# A Two-Helix Binder on a Mixed Strand Surface

The target is a DUF424 family protein from an archaeon, Candidatus Woesearchaeota, and the sequence shown may be only one domain of it. The binder is a 64-residue minibinder that lays two helices across the target.

Target sequence: MRCVRSKTSCKIIYIIKIYARLLSHTMMIVKIHKCPDGRKVIAVCDPDVLGKKFEKGELQLDLTTDFYKGEEKDKDELLAEIRKGSCNVNIAGKKSVAFFVESKIIEEDNIIEVDGVPHAQAVIIMDD

Starting binder sequence: QRSILEKLEFLEDQVEIIAKHNPGMLPFVMNTVRYYETKAEKEGENEEAEEIIESIKSILRRLQ

Predicted complex (target, then binder):
């Protein structure tokens, strides 16, 4: 019955909305990958998912790689990095995804859940 | 608000870099492309978006 899958997806969205209301003290792990041409990919994840792997079907969300091994930043520090220039953000975890939803950078339709962990990828375009 | 076309062009330029740093992200890139395709259809930018989307899909096929 397909209703069970629908309820599971609604649960993660509900949790994200709760965390969005409680963001004032959220710390995220942030890694900036700069390309030779100056464009960047910013990896953002919750501290409690770093170093773990999550699987659902053929999807694997692998947080064991150097891609996510960054430094702790609060919301203001992260926004400062984002404002420096256009980037691709790669976001994993309930708290990190909630921050980007609250900031209106991503929408619920942008989110994939892998083994209870939300993930989103988005392009942020900044004026020079 | 930035156009979906600008976001698709930016993503097109970064697919290889994303794959280099984390090849496991390629299926998630397709989800992002699908999301932007839906947004482009709702905003009436289908024809131009289709060209960029096909280019991204071509890059992804090459990287498999």
């Amino acid at each position: 019955m397909r209703c069970v899958r629908s309820k599971t997806s609604c649960k993660i969205i509900y949790i994200i909305k709760i965390y969005a209301r409680l963001l004032s003290h959220t710390m995220m792990i942030v890694k900036i990958h700069k390309c030779p041409d100056g464009r960047k990919v910013i990896a953002v994840c919750d501290p409690d998912v770093l170093g773990k792997k999550f699987e659902k079907g053929e999807l694997q969300l692998d947080l064991t790689t150097d891609f996510y091994k960054g430094e702790e930043k609060d919301k203001d520090e992260l926004l400062a990095e984002i404002r420096k220039g256009s980037c691709n953000v790669n976001i994993a975890g309930k708290k990190s995804v909630a921050f980007f939803v609250e900031s209106k950078i991503i929408e619920e339709d942008n989110i994939i859940e892998v083994d209870g962990v939300p993930h989103a990828q988005a392009v942020i375009i900044m004026d020079d | 608000q930035r156009s979906i076309l600008e976001k698709l062009e930016f993503l097109e330029d970064q697919v290889e870099i994303i794959a280099k740093h984390n090849p496991g992200m390629l299926p998630f890139v397709m989800n992002t492309v699908r999301y932007y395709e839906t947004k482009a259809e709702k905003e009436g930018e289908n024809e131009e978006a289709e060209e960029i989307i096909e280019s991204i899909k071509s890059i992804l096929r090459r990287l498999q």

The chemical problem is that this site is neither uniformly greasy nor uniformly charged. Target strands offer hydrophobic side chains (V41, L59, L61, I112, V114, V123), but among them sit basic R39 and K40, polar Q60 and Q121, and the aromatic ring of H119. Acidic residues, E107 and D109, lie toward one edge. A binder must bury carbon against the greasy parts while answering the charges around them.

In the starting design, helix 1 of the binder placed F10 against target R39, S86, C87, N88, V123 and I125, with D13 in a salt bridge to R39. Helix 2 placed F28 against L59, Q60, I112, V114 and H119, while K39 paired with E107. N22 sat in the loop between the helices, next to target F67. Every structure and every outcome below was computed, and no binding change was checked by experiment.

Each variant was built on the running best, meaning the best design found up to that point.

## N to D at position 22

This change swapped the loop asparagine for aspartate. The N22D variant's affinity for the target was estimated to be higher than that of the running best, here the starting design, so it was carried forward. N22 had only rested against target F67. D22 kept that contact and added a hydrogen bond to T65. Nearby, binder I18 now met V41, M25 met F67, and F28 reached L61. A plausible reason is that the charged carboxylate suits the hydroxyl of T65.

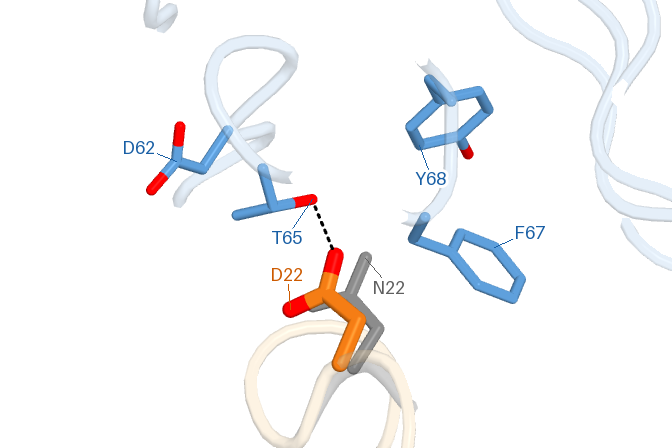
N22D in close-up, with the old side chain in gray, the new one in orange and target residues D62, T65, F67 and Y68 in blue. Dashes in these pictures mark polar contacts in a single prediction; the text follows the consensus of the predictions, so the two can differ.

## F to L at position 28

This change replaced a helix 2 phenylalanine with leucine. As a result of F28L, predicted affinity decreased by a large margin, and the running best stayed as it was. F28 had lain against target Q60, L61, I112, V114 and H119. The variant's predicted pose was too uncertain for its new contacts to be read. Leucine is also hydrophobic, so the likely loss is the size and flat aromatic face of the ring.

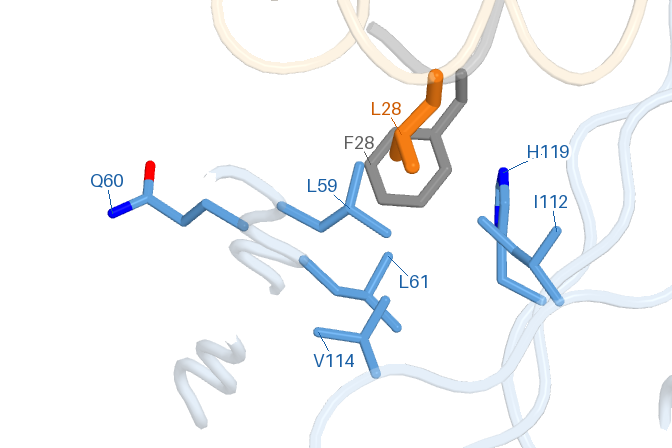
F28L in close-up, with target residues L59, Q60, L61, I112, V114 and H119.

## F to L at position 10 with F to R at position 28

Here one phenylalanine on each helix changed: F10 to leucine and F28 to arginine. The double variant's affinity for the target was predicted to have decreased greatly, so it was set aside. F10 had covered target R39, S86, C87, N88 and V123, and F28 had covered the patch around I112 and V114. No reliable new contacts could be read for either position. Placing a positive charge at a mostly hydrophobic patch probably hurt, but the pair cannot tell us how much F10L contributed.

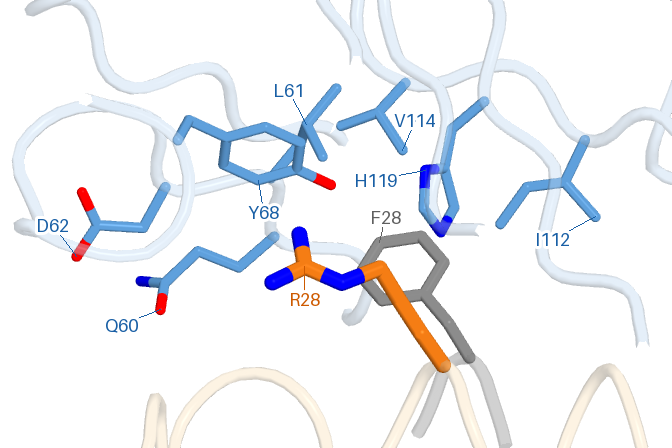
F28R in close-up, with target residues Q60, L61, D62, Y68, I112, V114 and H119.

## E to R at position 6 with H to E at position 21

Both changes were on helix 1, one reversing a charge and one introducing an acid. The E6R, H21E variant's affinity was estimated to be higher than that of the running best, and it became the new one. E6 had made only slight contact with target I125, whereas R6 formed a salt bridge with D127. H21 had rested against H33 and F67; E21 kept both neighbors and gained a hydrogen bond to H33. Opposite charges at R6 and D127 offer a sensible partial explanation, though the two changes were never separated.

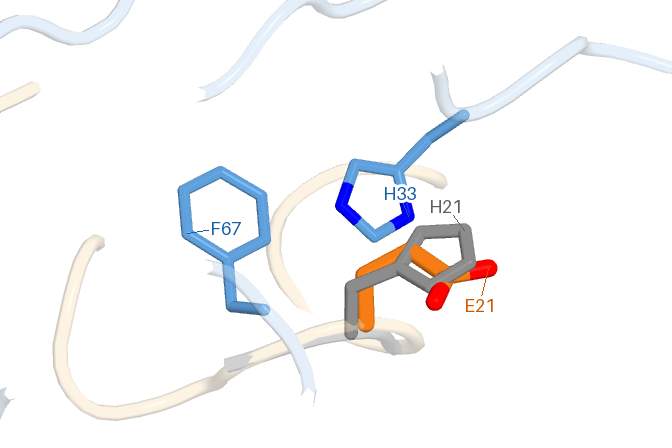
H21E in close-up, with target residues H33 and F67.

## G to S at position 24 with F to L at position 28

The leucine change returned, this time beside a glycine-to-serine change near the start of helix 2. As a result of G24S and F28L together, affinity was predicted to decrease sharply, and the running best did not change. Residue 24 touched the target only lightly, at Q60 before and at Q60 and D62 after. L28 kept just H119 from the broad set that F28 had covered. Binder Y35 and K39 both gained polar contacts with D109, yet these did not rescue the design. The smaller, non-aromatic side chain at 28 is again a likely contributor.

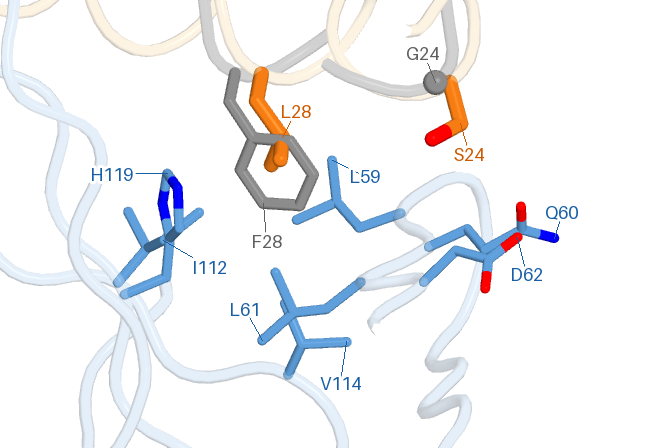
F28L and G24S in close-up, with target residues L59, Q60, L61, D62, I112, V114 and H119.

## S to R at position 3 with I to V at position 17

One change added a long basic side chain near the start of helix 1, and the other trimmed a hydrophobic one. The S3R, I17V variant's affinity for the target was maintained, according to the prediction, and the running best was kept. S3 had no steady contact with the target. R3 made a hydrogen bond to the backbone of I125 and a salt bridge with D127, while V17 held the same contact with C35 that I17 had. R6 already paired with D127, so a second arginine may have added little.

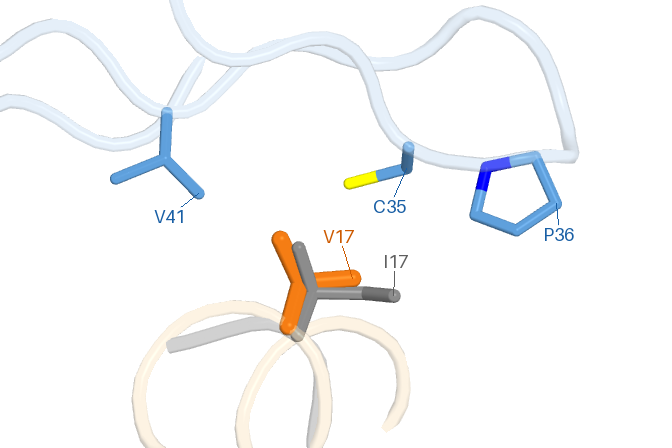
I17V in close-up, with target residues C35, P36 and V41.

## K to W at position 7 with E to S at position 21

On helix 1, a lysine became tryptophan and the recently introduced E21 became serine. The K7W, E21S variant's affinity was estimated to be far lower than that of the running best, so neither change was kept. K7 had lain along target V123 and I125, and E21 had contacted H33 and F67 with a hydrogen bond to H33. The model gave no trustworthy placement for the new side chains. Both changes removed a charge, and tryptophan is much bulkier than lysine, but the pair does not show which mattered.

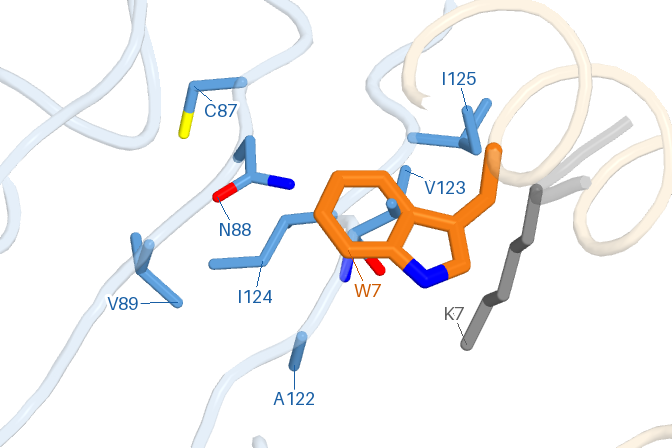
K7W laid onto the earlier design's pose, with target residues C87, N88, V89, A122, V123, I124 and I125.

## E to A at position 9 with F to I at position 10

These neighboring changes removed an acid and exchanged an aromatic side chain for a branched aliphatic one. As a result of E9A and F10I, affinity was predicted to decrease strongly, and the running best remained in place. E9 had no steady contact with the target, while F10 touched R39, S86, C87, N88, V123 and I125. The variant's pose was too uncertain to interpret. It is tempting to blame the lost ring, but the pair alone does not prove that.

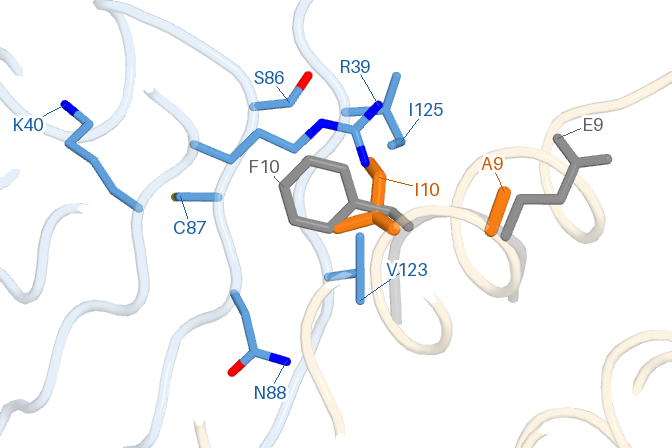
F10I and E9A laid onto the earlier design's pose, with target residues R39, K40, S86, C87, N88, V123 and I125.

## R to Q at position 6 with F to T at position 10

This variant neutralized R6 and put a small polar residue in place of F10. Its affinity for the target was predicted to have decreased greatly, and the running best carried on unchanged. R6 had formed a salt bridge with D127, which uncharged glutamine cannot do. Threonine also offers much less hydrophobic surface than phenylalanine to V123 and I125. Either loss could matter; without a dependable pose, their shares are unknown.

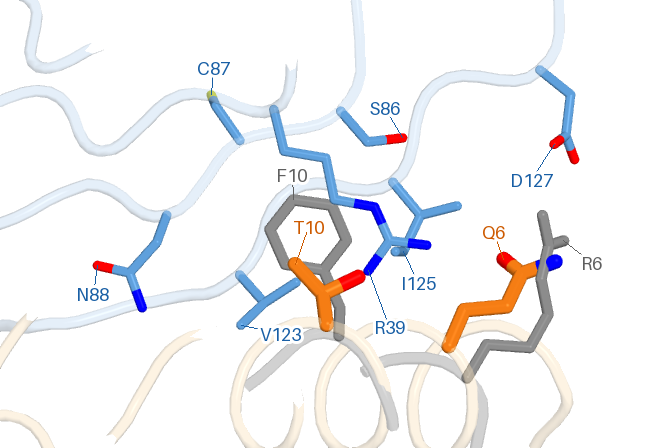
F10T and R6Q laid onto the earlier design's pose, with target residues R39, S86, C87, N88, V123, I125 and D127.

## L to W at position 11 with I to M at position 18

Two hydrophobic residues on helix 1 were exchanged for other hydrophobic residues. The L11W, I18M variant's affinity was estimated to be far lower than that of the running best, so it was dropped. Locally, contacts appeared to improve: W11 settled against V123, which L11 had only grazed, and M18 kept V41 while adding N88. Elsewhere, D22 lost its hydrogen bond and its packing with T65, and M25 lost F67. The bulk of tryptophan may have disturbed the fit, although the pair leaves this open.

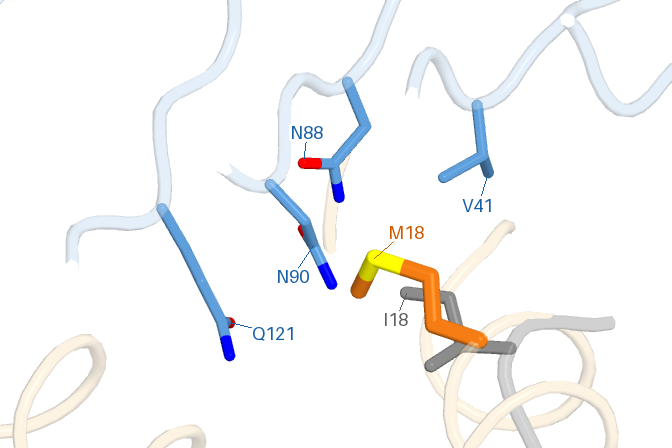
I18M in close-up, with target residues V41, N88, N90 and Q121.

## F to I at position 10 with Q to A at position 14

Isoleucine at position 10 appeared again, now with a glutamine-to-alanine change one helical turn along. As a result of F10I and Q14A, predicted affinity increased, and this variant became the running best. I10 kept only V123 from the wide set F10 had touched. Q14 had made slight contacts around C35, R39, K40 and V41, while A14 rested against N88. D13 exchanged its salt bridge with R39 for a backbone hydrogen bond, E16 took up a salt bridge with R39, and I17 also met R39. E21 lost its hydrogen bond to H33, and N31 lost I112.

The new opposite-charge pair between E16 and R39 may have helped. The same F10I change had accompanied a large predicted loss when paired with E9A, so its partner matters, and neither change here can claim the gain alone.

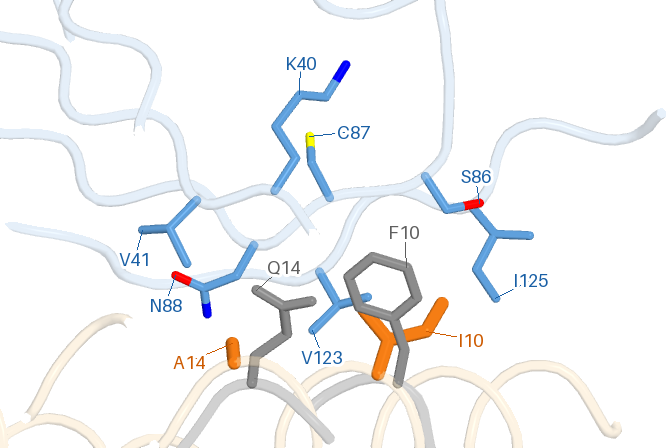
F10I and Q14A in close-up, with target residues K40, V41, S86, C87, N88, V123 and I125.

## F to L at position 28, on the new background

The single leucine change was repeated now that positions 10 and 14 had altered. This variant's affinity for the target was again predicted to have decreased greatly, and the running best stood. F28 had spanned L59, Q60, L61, I112, V114 and H119; L28 held only L59. D22 also lost its hydrogen bond to T65, and M25 lost Y68. The result fits the earlier inference that leucine is too small, and lacks the ring, to replace phenylalanine here.

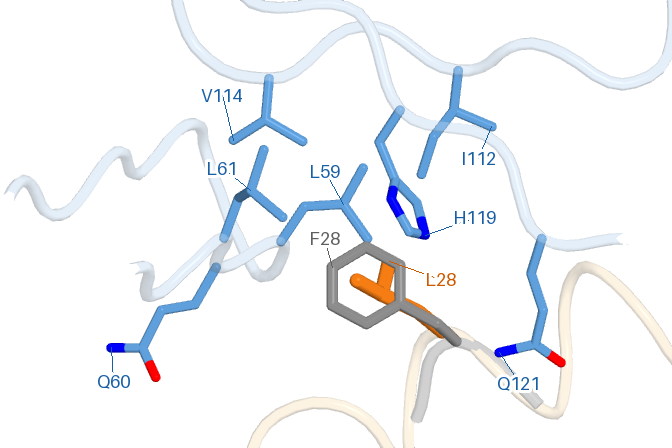
F28L in close-up, with target residues L59, Q60, L61, I112, V114, H119 and Q121.

## K to L at position 7

This single change exchanged the helix 1 lysine for a leucine. The K7L variant's affinity was estimated to be far lower than that of the running best, and K7 was retained. K7 lay against V123 and I125, both hydrophobic, so leucine might have seemed a natural match. No reliable pose was available to show what went wrong. Loss of the positive charge is one possible reason, but the listed contacts do not explain the size of the drop.

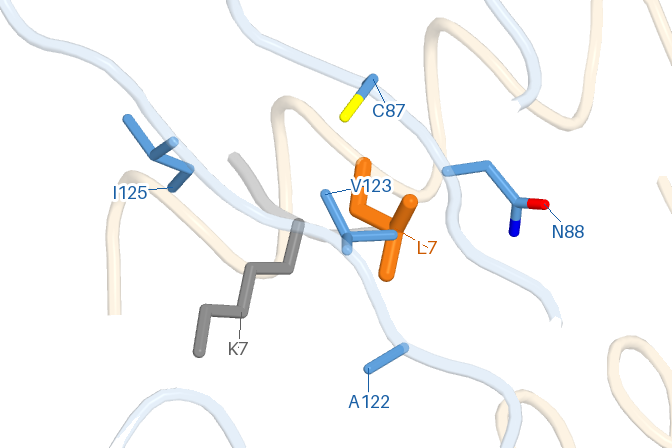
K7L laid onto the earlier design's pose, with target residues C87, N88, A122, V123 and I125.

## M to F at position 25 with T to A at position 32

Both changes fell on helix 2, one adding a ring and one removing a hydroxyl. As a result of M25F and T32A, affinity was predicted to decrease by a large margin, leaving the running best as it was. F25 kept L61, F67 and Y68 but lost H119. A32 still touched Q121 but no longer hydrogen-bonded to it. Farther along, Y35 and K39 lost their polar contacts with D109, while N31 regained I112. Alanine's lack of a polar side-chain group explains the lost bond to Q121, but not how the overall drop divides between the changes.

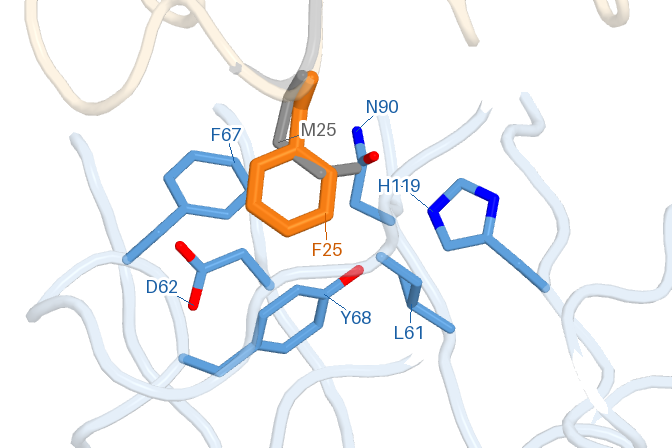
M25F in close-up, with target residues L61, D62, F67, Y68, N90 and H119.

## P to G at position 27

This change replaced a helix 2 proline with glycine. The P27G variant's affinity for the target was maintained in the prediction, and the running best was not replaced. Proline had only a slight contact with L59, and so did glycine. With so little interface at stake, a small effect is unsurprising.

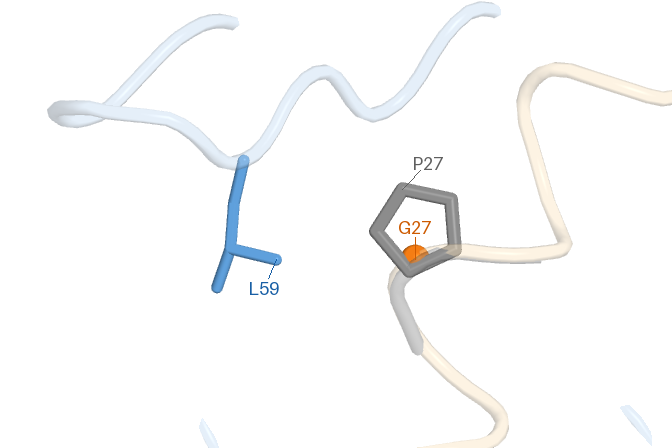
P27G in close-up, with target residue L59.

## F to L at position 28 with V to A at position 29

Leucine at position 28 was tried beside a trimmed neighbor, V29A. The double variant's affinity was estimated to be far lower than that of the running best, so the earlier design stayed. This time L28 kept L59, L61, I112, V114 and H119, losing only Q60, while residue 29 stayed at the margin of Q121. On helix 1, D13 regained its salt bridge with R39 but came close to like-charged D37, and E16 lost its own bridge to R39. The contact list alone does not account for so large a drop; the missing aromatic ring remains a reasonable suspect.

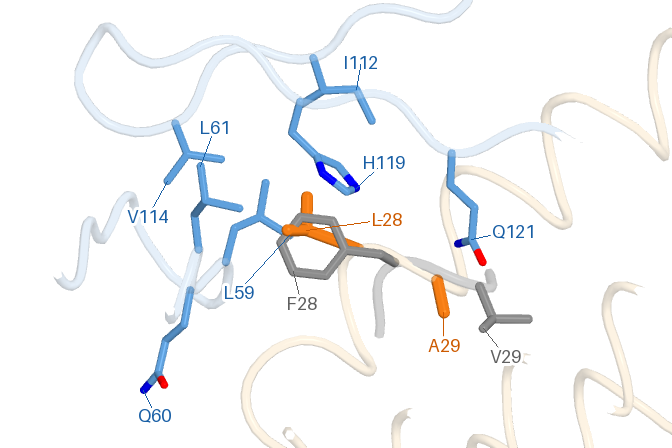
F28L and V29A in close-up, with target residues L59, Q60, L61, I112, V114, H119 and Q121.

## The final design

The overall best was the F10I, Q14A variant, which also carried N22D, E6R and H21E. Its affinity was predicted to be far higher than that of the starting design.

Final binder sequence: QRSILRKLEILEDAVEIIAKEDPGMLPFVMNTVRYYETKAEKEGENEEAEEIIESIKSILRRLQ

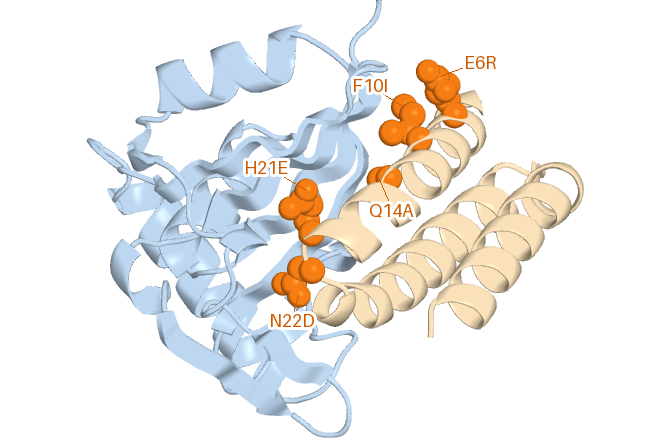
The whole final complex, with the target in pale blue, the binder in pale orange and the side chains that differ from the start as orange spheres.

## What this target wants from a binder

The predictions most clearly favor a large aromatic side chain at binder position 28, facing target L59, L61, I112, V114 and H119. Leucine was predicted to be far worse there both alone and in company, even when it kept most of the contacts. Arginine also fared badly, though only alongside F10L.

At position 7 the predictions favor lysine. Leucine alone brought a large predicted loss, and tryptophan did so in a pair, so a hydrophobic residue should not be assumed to suit V123 and I125 better. Position 10 is more conditional: isoleucine was accepted with A14 but not with A9, while leucine and threonine appeared only in losing pairs.

In the loop, aspartate at 22 is favored for its hydrogen bond to T65. An acid at 16 can answer R39, and K39 can answer D109. R6 and E21 arrived together in a predicted gain, so their separate worth is unknown; in the final model R6 rests against I125 rather than pairing with D127. On helix 2, M25 and T32 are best kept together until each is tested alone.

Positions 3, 17 and 27 look more tolerant, at least to the changes tried. The broader lesson is to fill the hydrophobic patch with a well-sized ring, place opposite charges at its edges, and be wary of added bulk on helix 1, where the tryptophan variants were predicted to do poorly even when a new local contact appeared.